Interviewer: The target is a DUF501 domain-containing protein from a Spirochaetota bacterium, possibly just one domain of it.

Target sequence: MYTLTQRDEQVLRWQLKGTTDAVAGIFEKCDYGFPQIVLLSPKAGSMVDYQSLSNILWLTCPYLNDEIHELENKGYIAKIETFINTDEVLKREMLKAHSHFYFFRKSVYEKYIHKEIEDEYLHVMKRGIGGLQEPVHLKCLHLHYAHYRICESNIAGRIVYHLLQQKVNCDDAICRVSLQK

Starting minibinder, 73 residues: QEAKEFYERLKKYLKKVESMDDDDDDDEFAEMEKEFRRFLAEFFDNDFGPDFRKLLVRLFRALLRLQKRRRRR

The predicted pose of the binder on its target:
């Protein structure tokens, strides 16, 4: 995971159209060196940021956000659900992905809040990726894709990666405009 | 017709992948994933039905098993 540089903060302010205060680090950069996947900090001053704790990962690349949004517009959430749910091995891999996401969020909470998770947040930590349950139910392909990049068991995110033809970089270094202002 | 041709191509390719030895190199695996992505895109762009989906799931599982074996070596 990359530590945020001043340049990274400049790009991220443009990508997020706002502050970078909630960004704890960068998991992945594109081939042009711009952030694609970031870790959200659950800490907001002396309080817990419930939104950041719920999502924990954020896809910041405008190209990937647009391409994955197009997959959702084509109705592919339902097709991916059906693809996974027809097979016990693929469902079992998604259960591993849910388990990983739970422990990942718990470890991030403990790292940044410096204490054991409190009961009032426990219900958030026990939910799966984007509210997944059995049978596998998908709400957001962006979060599944982001999680897949750090957890191979996320079959939904892996299917997204394949549907993109593994093309995960834009052609024009779109984020460069953030540095030229 | 077009669906029948797609089904037969997928069946032939699935048989090829399931018969492959785990000694194959990384370039051959990359080619297999590339063909899988082509079949996946074609399936999602068309409404071929459950029999095609089941074959495509089998192909995907075969590739996942091959990838897991290659990492153990």
């Amino acid at each position: 995971m990359y530590t945020l540089t001043q340049r990274d903060e400049q790009v991220l302010r443009w990508q997020l159209k706002g502050t970078t205060d909630a960004v704890a680090g960068i998991f992945e950069k594109c081939d042009y060196g711009f952030p694609q996947i970031v870790l959200l900090s659950p800490k907001a001053g002396s309080m817990v940021d419930y939104q950041s704790l719920s999502n924990i990962l954020w896809l910041t690349c405008p190209y990937l956000n647009d391409e994955i949004h197009e997959l959702e517009n084509k109705g592919y959430i339902a097709k991916i659900e059906t693809f996974i749910n027809t097979d016990e091995v693929l469902k079992r891999e998604m259960l591993k992905a849910h388990s990983h996401f739970y422990f990942f969020r718990k470890s991030v909470y403990e790292k940044y809040i410096h204490k054991e998770i409190e009961d009032e947040y426990l219900h958030v930590m026990k939910r799966g990726i984007g509210g997944l349950q059995e049978p596998v139910h998908l709400k957001c392909l962006h979060l599944h894709y982001a999680h897949y990049r750090i957890c191979e068991s996320n079959i939904a995110g892996r299917i997204v990666y394949h549907l993109l033809q593994q093309k995960v970089n834009c052609d024009d270094a779109i984020c460069r405009v953030s540095l030229q202002k | 017709q077009e669906a029948k041709e797609f089904y037969e191509r997928l069946k032939k390719y699935l048989k090829k992948v399931e018969s492959m030895d785990d000694d194959d190199d990384d370039d051959e695996f990359a080619e297999m994933e590339k063909e899988f992505r082509r079949f996946l895109a074609e399936f999602f762009d068309n409404d071929f039905g459950p029999d095609f989906r089941k074959l495509l799931v089998r192909l995907f599982r075969a590739l996942l098993r091959l990838q897991k074996r290659r990492r153990r070596r």

Where do they meet?

Designer: Binder helices 2 and 3 cover a mostly helical site. The target offers nonpolar I80, F83, L90, I155, I159 and L163, alongside polar or charged residues such as T86, D87, R158, H162 and Q166. All structures and binding effects here are computed, and none has been checked by experiment.

Interviewer: Take the starting binder as the baseline. What does F44Q do?

Designer: F44, on helix 2, nestles among target Y76, K79, I80 and L163, with a backbone hydrogen bond to K79. The design ranks far worse. It has no reliable placement on the target, so I can only infer that a polar amide suits this largely hydrophobic patch poorly.

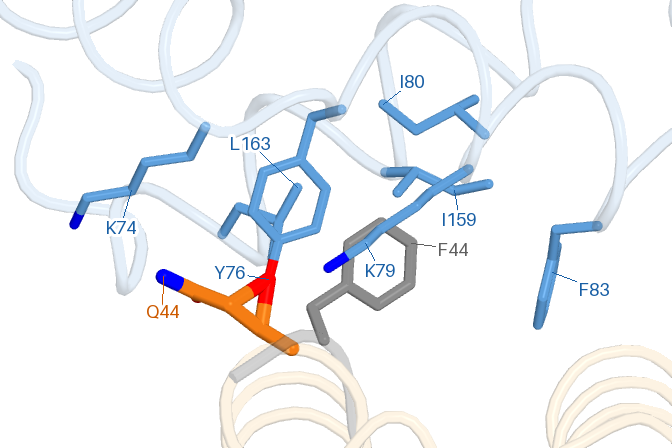
F44Q near target Y76, K79, I80 and L163, with the old side chain gray, the new one orange and target residues blue. Here and below, any dashes link polar atoms that lie close in one sampled model; the text counts only contacts that most of the models share.

Interviewer: What about reversing a charge with E33K?

Designer: E33, on helix 2, only grazes target H162 and Q166. The substitution is computed to be unfavorable. Lysine finds no lasting partner, and its positive charge may be unwelcome near target R158.

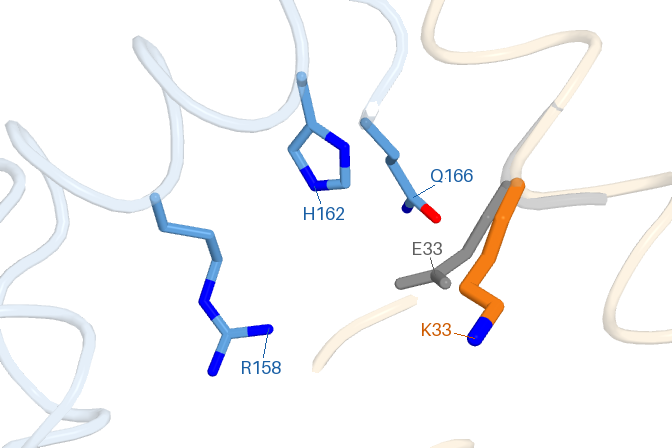
E33K beside target R158, H162 and Q166.

Interviewer: How does V57T/F60T/R61I fare on helix 3?

Designer: V57 touches target F83 and D87, while F60 spans target F83, L90, I155, R158 and I159. R61 meets target V89 and forms a salt bridge with D87. This is a much poorer predicted binder. The new residues all touch target L90, but T60 reaches nothing else, the salt bridge disappears, and binder L40 loses target F83 and L163. Lost hydrophobic coverage and charge pairing probably contribute, though no substitution can be singled out.

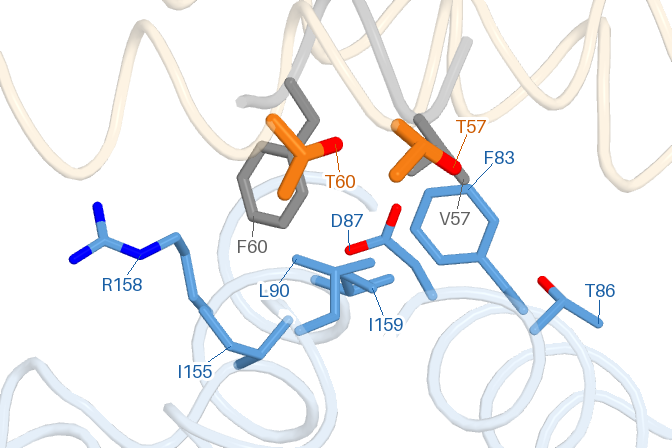
F60T and V57T with target F83, D87, L90 and I159.

Interviewer: And L56I?

Designer: L56, on helix 3, rests against target F83. The design underperforms in silico. Isoleucine still touches that ring, and contacts even appear elsewhere, so they don't explain the result. One possibility is that a beta-branched side chain fits the helix less comfortably.

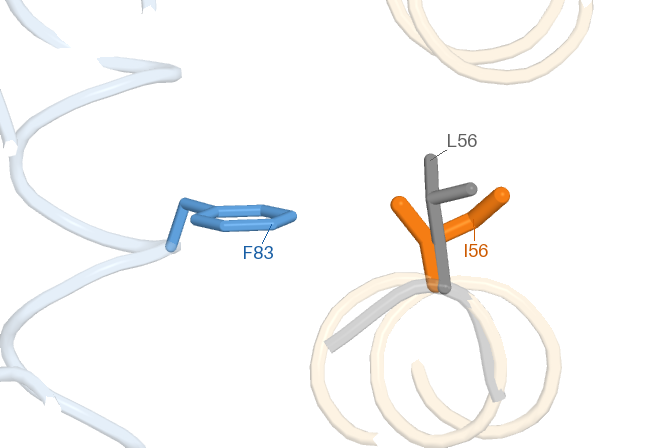
L56I next to target F83.

Interviewer: What happens with D45N/R53F/L64N?

Designer: D45, on helix 2, hydrogen-bonds to target Y76. On helix 3, R53 lies along target T82, F83 and T86, and L64 meets target R158. The combination is far inferior by the score. Its bound arrangement is too uncertain to read contacts from, and the cause could lie in any of the substitutions.

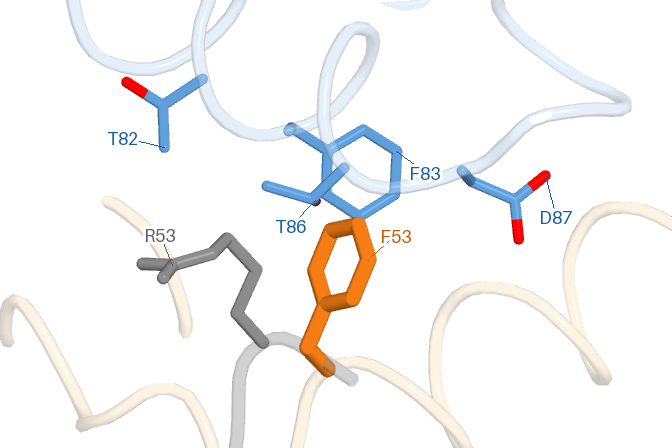
R53F with target T82, F83 and T86.

Interviewer: What does V57K do alone?

Designer: Valine sits against target F83 and D87. With lysine, the design ranks far worse. No dependable complex emerges. Although target D87 offers an opposite charge, partly burying a charged group beside F83 may cost more than pairing could return.

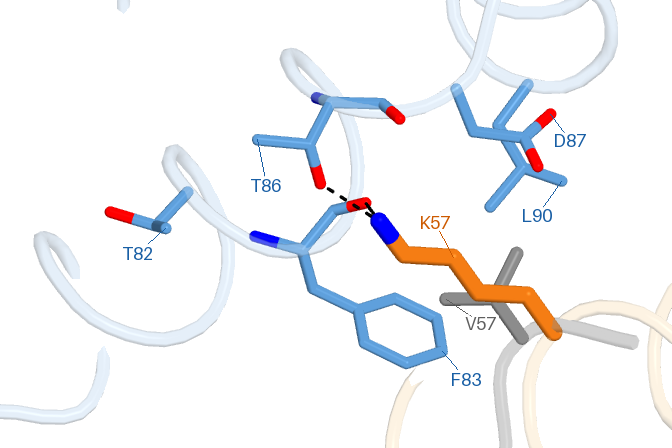
V57K near target F83, T86 and D87.

Interviewer: And Q67M, farther along helix 3?

Designer: Q67 hydrogen-bonds to target R158. Methionine gives a poorer predicted binder. It leans against the arginine without that bond, suggesting that nonpolar contact does not make up for the amide.

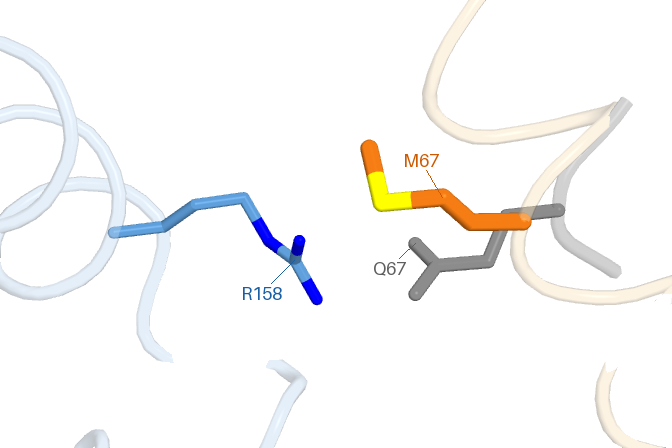
Q67M beside target R158.

Interviewer: How about V57Q?

Designer: Again, the valine contacts target F83 and D87. This design outperforms the baseline in silico. Glutamine keeps both contacts and adds hydrogen bonds to target T86 and the F83 backbone, while binder R53 also gains a bond to T86. A neutral amide seems able to satisfy these polar groups without the burden of lysine's charge. V57Q becomes part of the baseline.

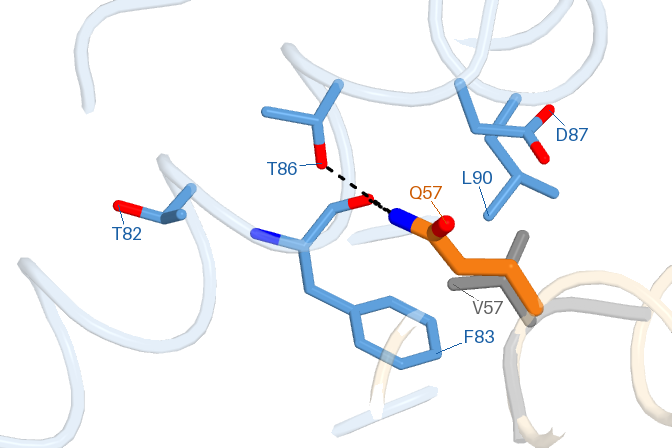
V57Q near target F83, T86 and D87.

Interviewer: From there, what does F36M/F43A/F44W do?

Designer: On helix 2, F36 touches target H162, F43 skims target F83, and F44 occupies the target patch around I80, now including F83. The design ranks worse. Tryptophan also reaches target I159, but the backbone bond to K79 goes, and neither M36 nor A43 holds a contact. Binder R37 loses its bond to target Q165 too. These losses may outweigh the larger ring's reach, though tryptophan's own effect is unknown.

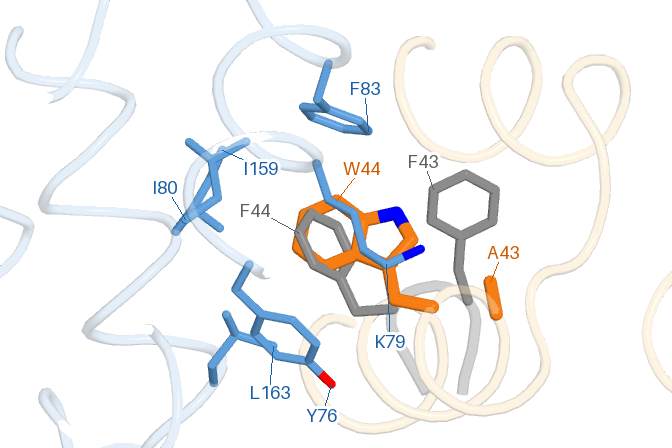
F44W and F43A with target Y76, K79, F83 and I159.

Interviewer: What about removing a side chain with L64G?

Designer: L64 lies against target R158. Its replacement is computed to be unfavorable. Glycine hardly reaches the arginine, and the backbone bond between binder R37 and target Q165 is lost. Reduced packing and glycine's low helix propensity are both plausible causes.

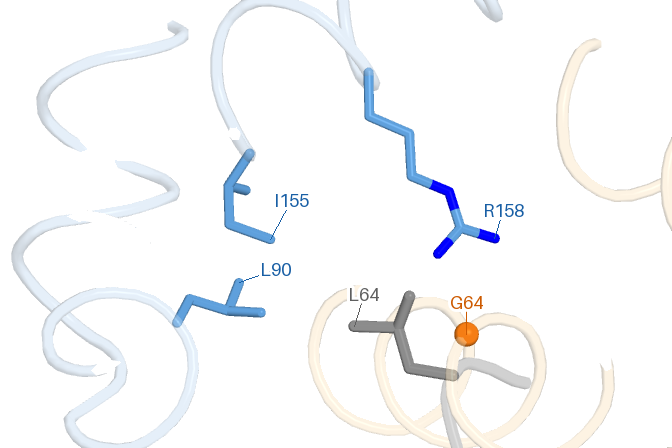
L64G with target L90, I155 and R158.

Interviewer: How does R37T/F44K/D45S compare?

Designer: R37, on helix 2, contacts target H162, Q165 and Q166. F44 fills its hydrophobic patch, and D45 bonds to target Y76. The design is inferior by the score. T37 gains hydrogen bonds to target H162 and Q166, but K44 retains only target Y76 and S45 disengages. I suspect the vacated patch, which would agree with F44Q, but these effects aren't separated.

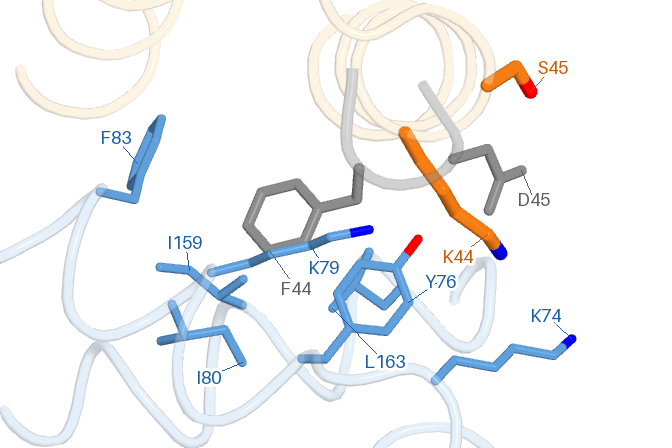
F44K and D45S near target Y76, K79, I80 and L163.

Interviewer: And K68R?

Designer: K68, on helix 3, sits near the like charge of target K96. The ranking is essentially unchanged. Arginine forms a salt bridge with target E93, perhaps too exposed to water to add much. The baseline keeps lysine.

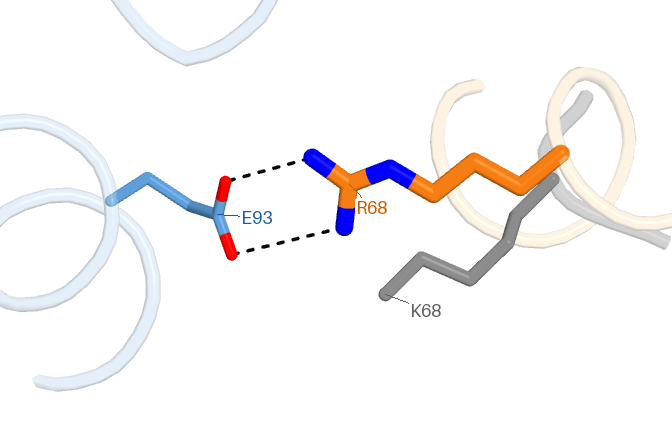
K68R beside target E93.

Interviewer: What does A30Q do?

Designer: A30, on helix 2, has no persistent partner on the target. The design is about level with the baseline by the score. Glutamine finds no partner either, presumably because this position lies outside the interface. Alanine stays.

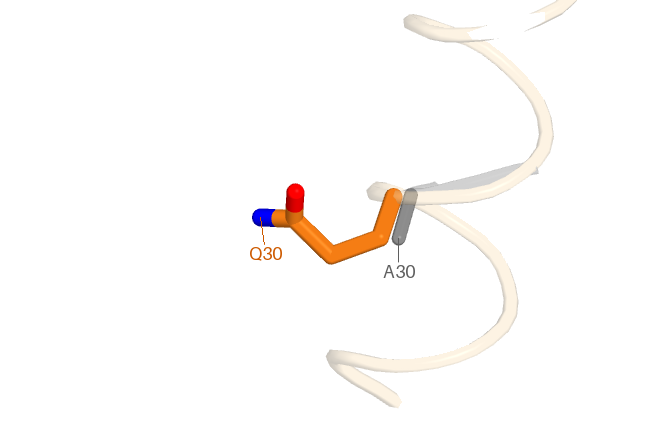
A30Q, with no target residue close enough to be drawn.

Interviewer: What about R53H?

Designer: R53 runs along target T82, F83 and T86, hydrogen-bonding to the last. Histidine underperforms in silico. It keeps only target T82, and binder L40 loses target F83. The shorter side chain probably cannot span the surface that arginine covers.

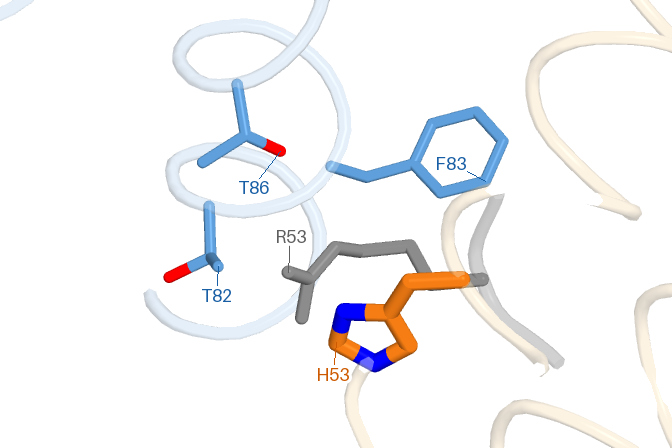
R53H with target T82, F83 and T86.

Interviewer: How does R37S/F44M/R71A fare?

Designer: R37 meets target H162, Q165 and Q166, F44 sits in the patch around target I80, and R71, on helix 3, pairs with target E152. This is a better predicted binder. Serine hydrogen-bonds to target Q166 and to both the side chain and backbone of H162, keeping the backbone bond to Q165. Methionine preserves the contacts with target Y76, K79, I80 and L163, including the K79 backbone bond, but not F83. Alanine gives up the salt bridge.

Binder L40 also reaches target I159, and binder E33 gains a backbone bond to target Q166. A small polar residue at 37 may let helix 2 settle closer while methionine keeps the patch covered. The credit belongs to the set, and all three substitutions enter the baseline.

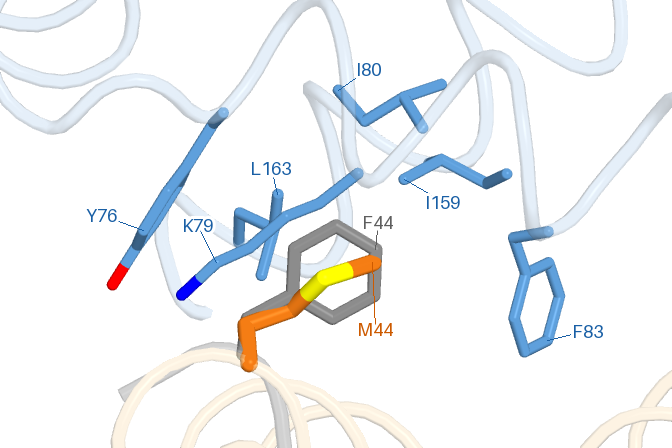
F44M among target Y76, K79, I80 and L163.

Interviewer: What does D45A do on that baseline?

Designer: D45 still hydrogen-bonds to target Y76. The substitution is computed to be roughly neutral. Alanine merely brushes target Y76 and K79, so the bond seems to contribute little, or alanine's preference for helices offsets its loss. Aspartate is retained.

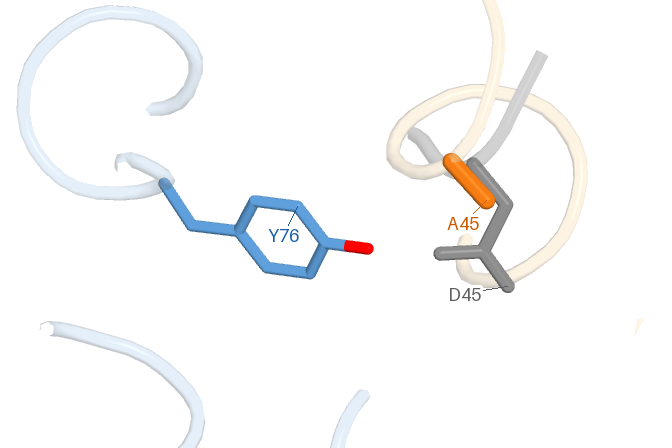
D45A beside target Y76.

Interviewer: And F60L/L64I/K68R?

Designer: F60 contacts target F83, L90, I155, R158 and I159, L64 touches target R158, and K68 is near target K96. The design ranks about the same. L60 keeps only target L90 and R158, and I64 makes glancing contacts. R68 forms salt bridges with target E93 and E152 while remaining near K96. New charge pairs might balance the thinner packing, but that is not isolated. None of these is carried forward.

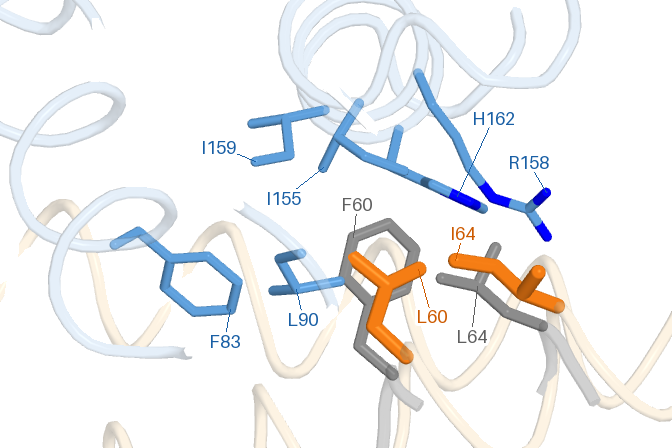
F60L and L64I with target F83, L90, I155 and R158.

Interviewer: What about K68R alone on this baseline?

Designer: The lysine's neighbor is still target K96. There is no appreciable change in silico. Arginine pairs with target E93 but stays close to K96, so repulsion or exposure to water may limit any benefit. The baseline stands.

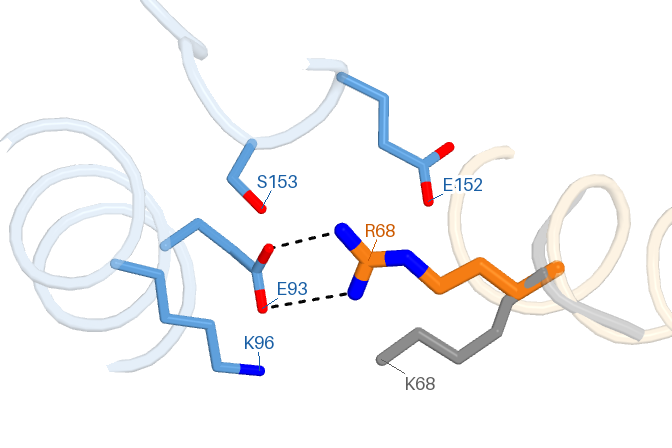
K68R near target E93, K96 and E152.

Interviewer: Which design comes out best overall?

Designer: The one carrying R37S/F44M/V57Q/R71A. It ranks better than the start, and its interface is predicted with confidence.

Final sequence: QEAKEFYERLKKYLKKVESMDDDDDDDEFAEMEKEFSRFLAEFMDNDFGPDFRKLLQRLFRALLRLQKRRARR

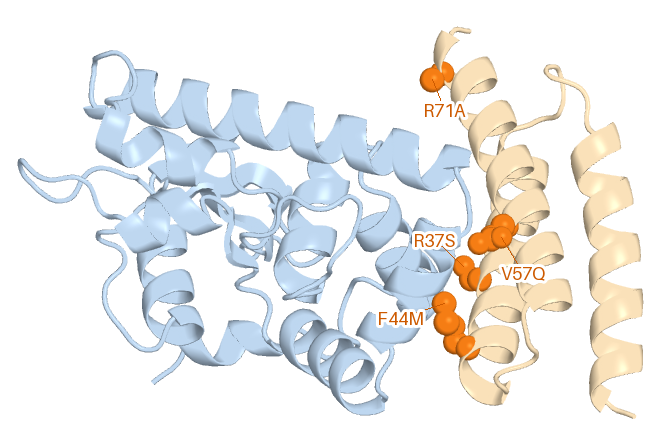
The final complex, with the target pale blue, the binder pale orange and side chains that differ from the start as orange spheres.

Interviewer: So what does this target want from a binder?

Designer: The predictions favor a hydrophobic center, with binder L40, M44, L56 and F60 covering the target surface around I80, F83, I159 and L163. Position 44 suits a sizable nonpolar residue, phenylalanine or methionine, and 56 prefers leucine to isoleucine. Leucine at 60 is tolerated in one combination.

Around that center, they favor well-placed hydrogen bonds from the binder: glutamine at 57 for target T86 and the F83 backbone, arginine at 53 for T86, and glutamine at 67 for R158. Serine at 37 engages target H162 and Q166, though its support comes only together with M44 and A71. The best design also keeps binder E33 and L64 near target R158, F36 against target H162, and R61 paired with target D87.

The predictions argue against glutamine at 44, lysine at 33 or 57, histidine at 53, glycine at 64 and methionine at 67. Combinations that put lysine at 44 or threonine at 60 also rank worse. Adding a salt bridge at 68 or removing the hydrogen bond at 45 makes little difference, so a polar contact's predicted value appears to depend on where it sits.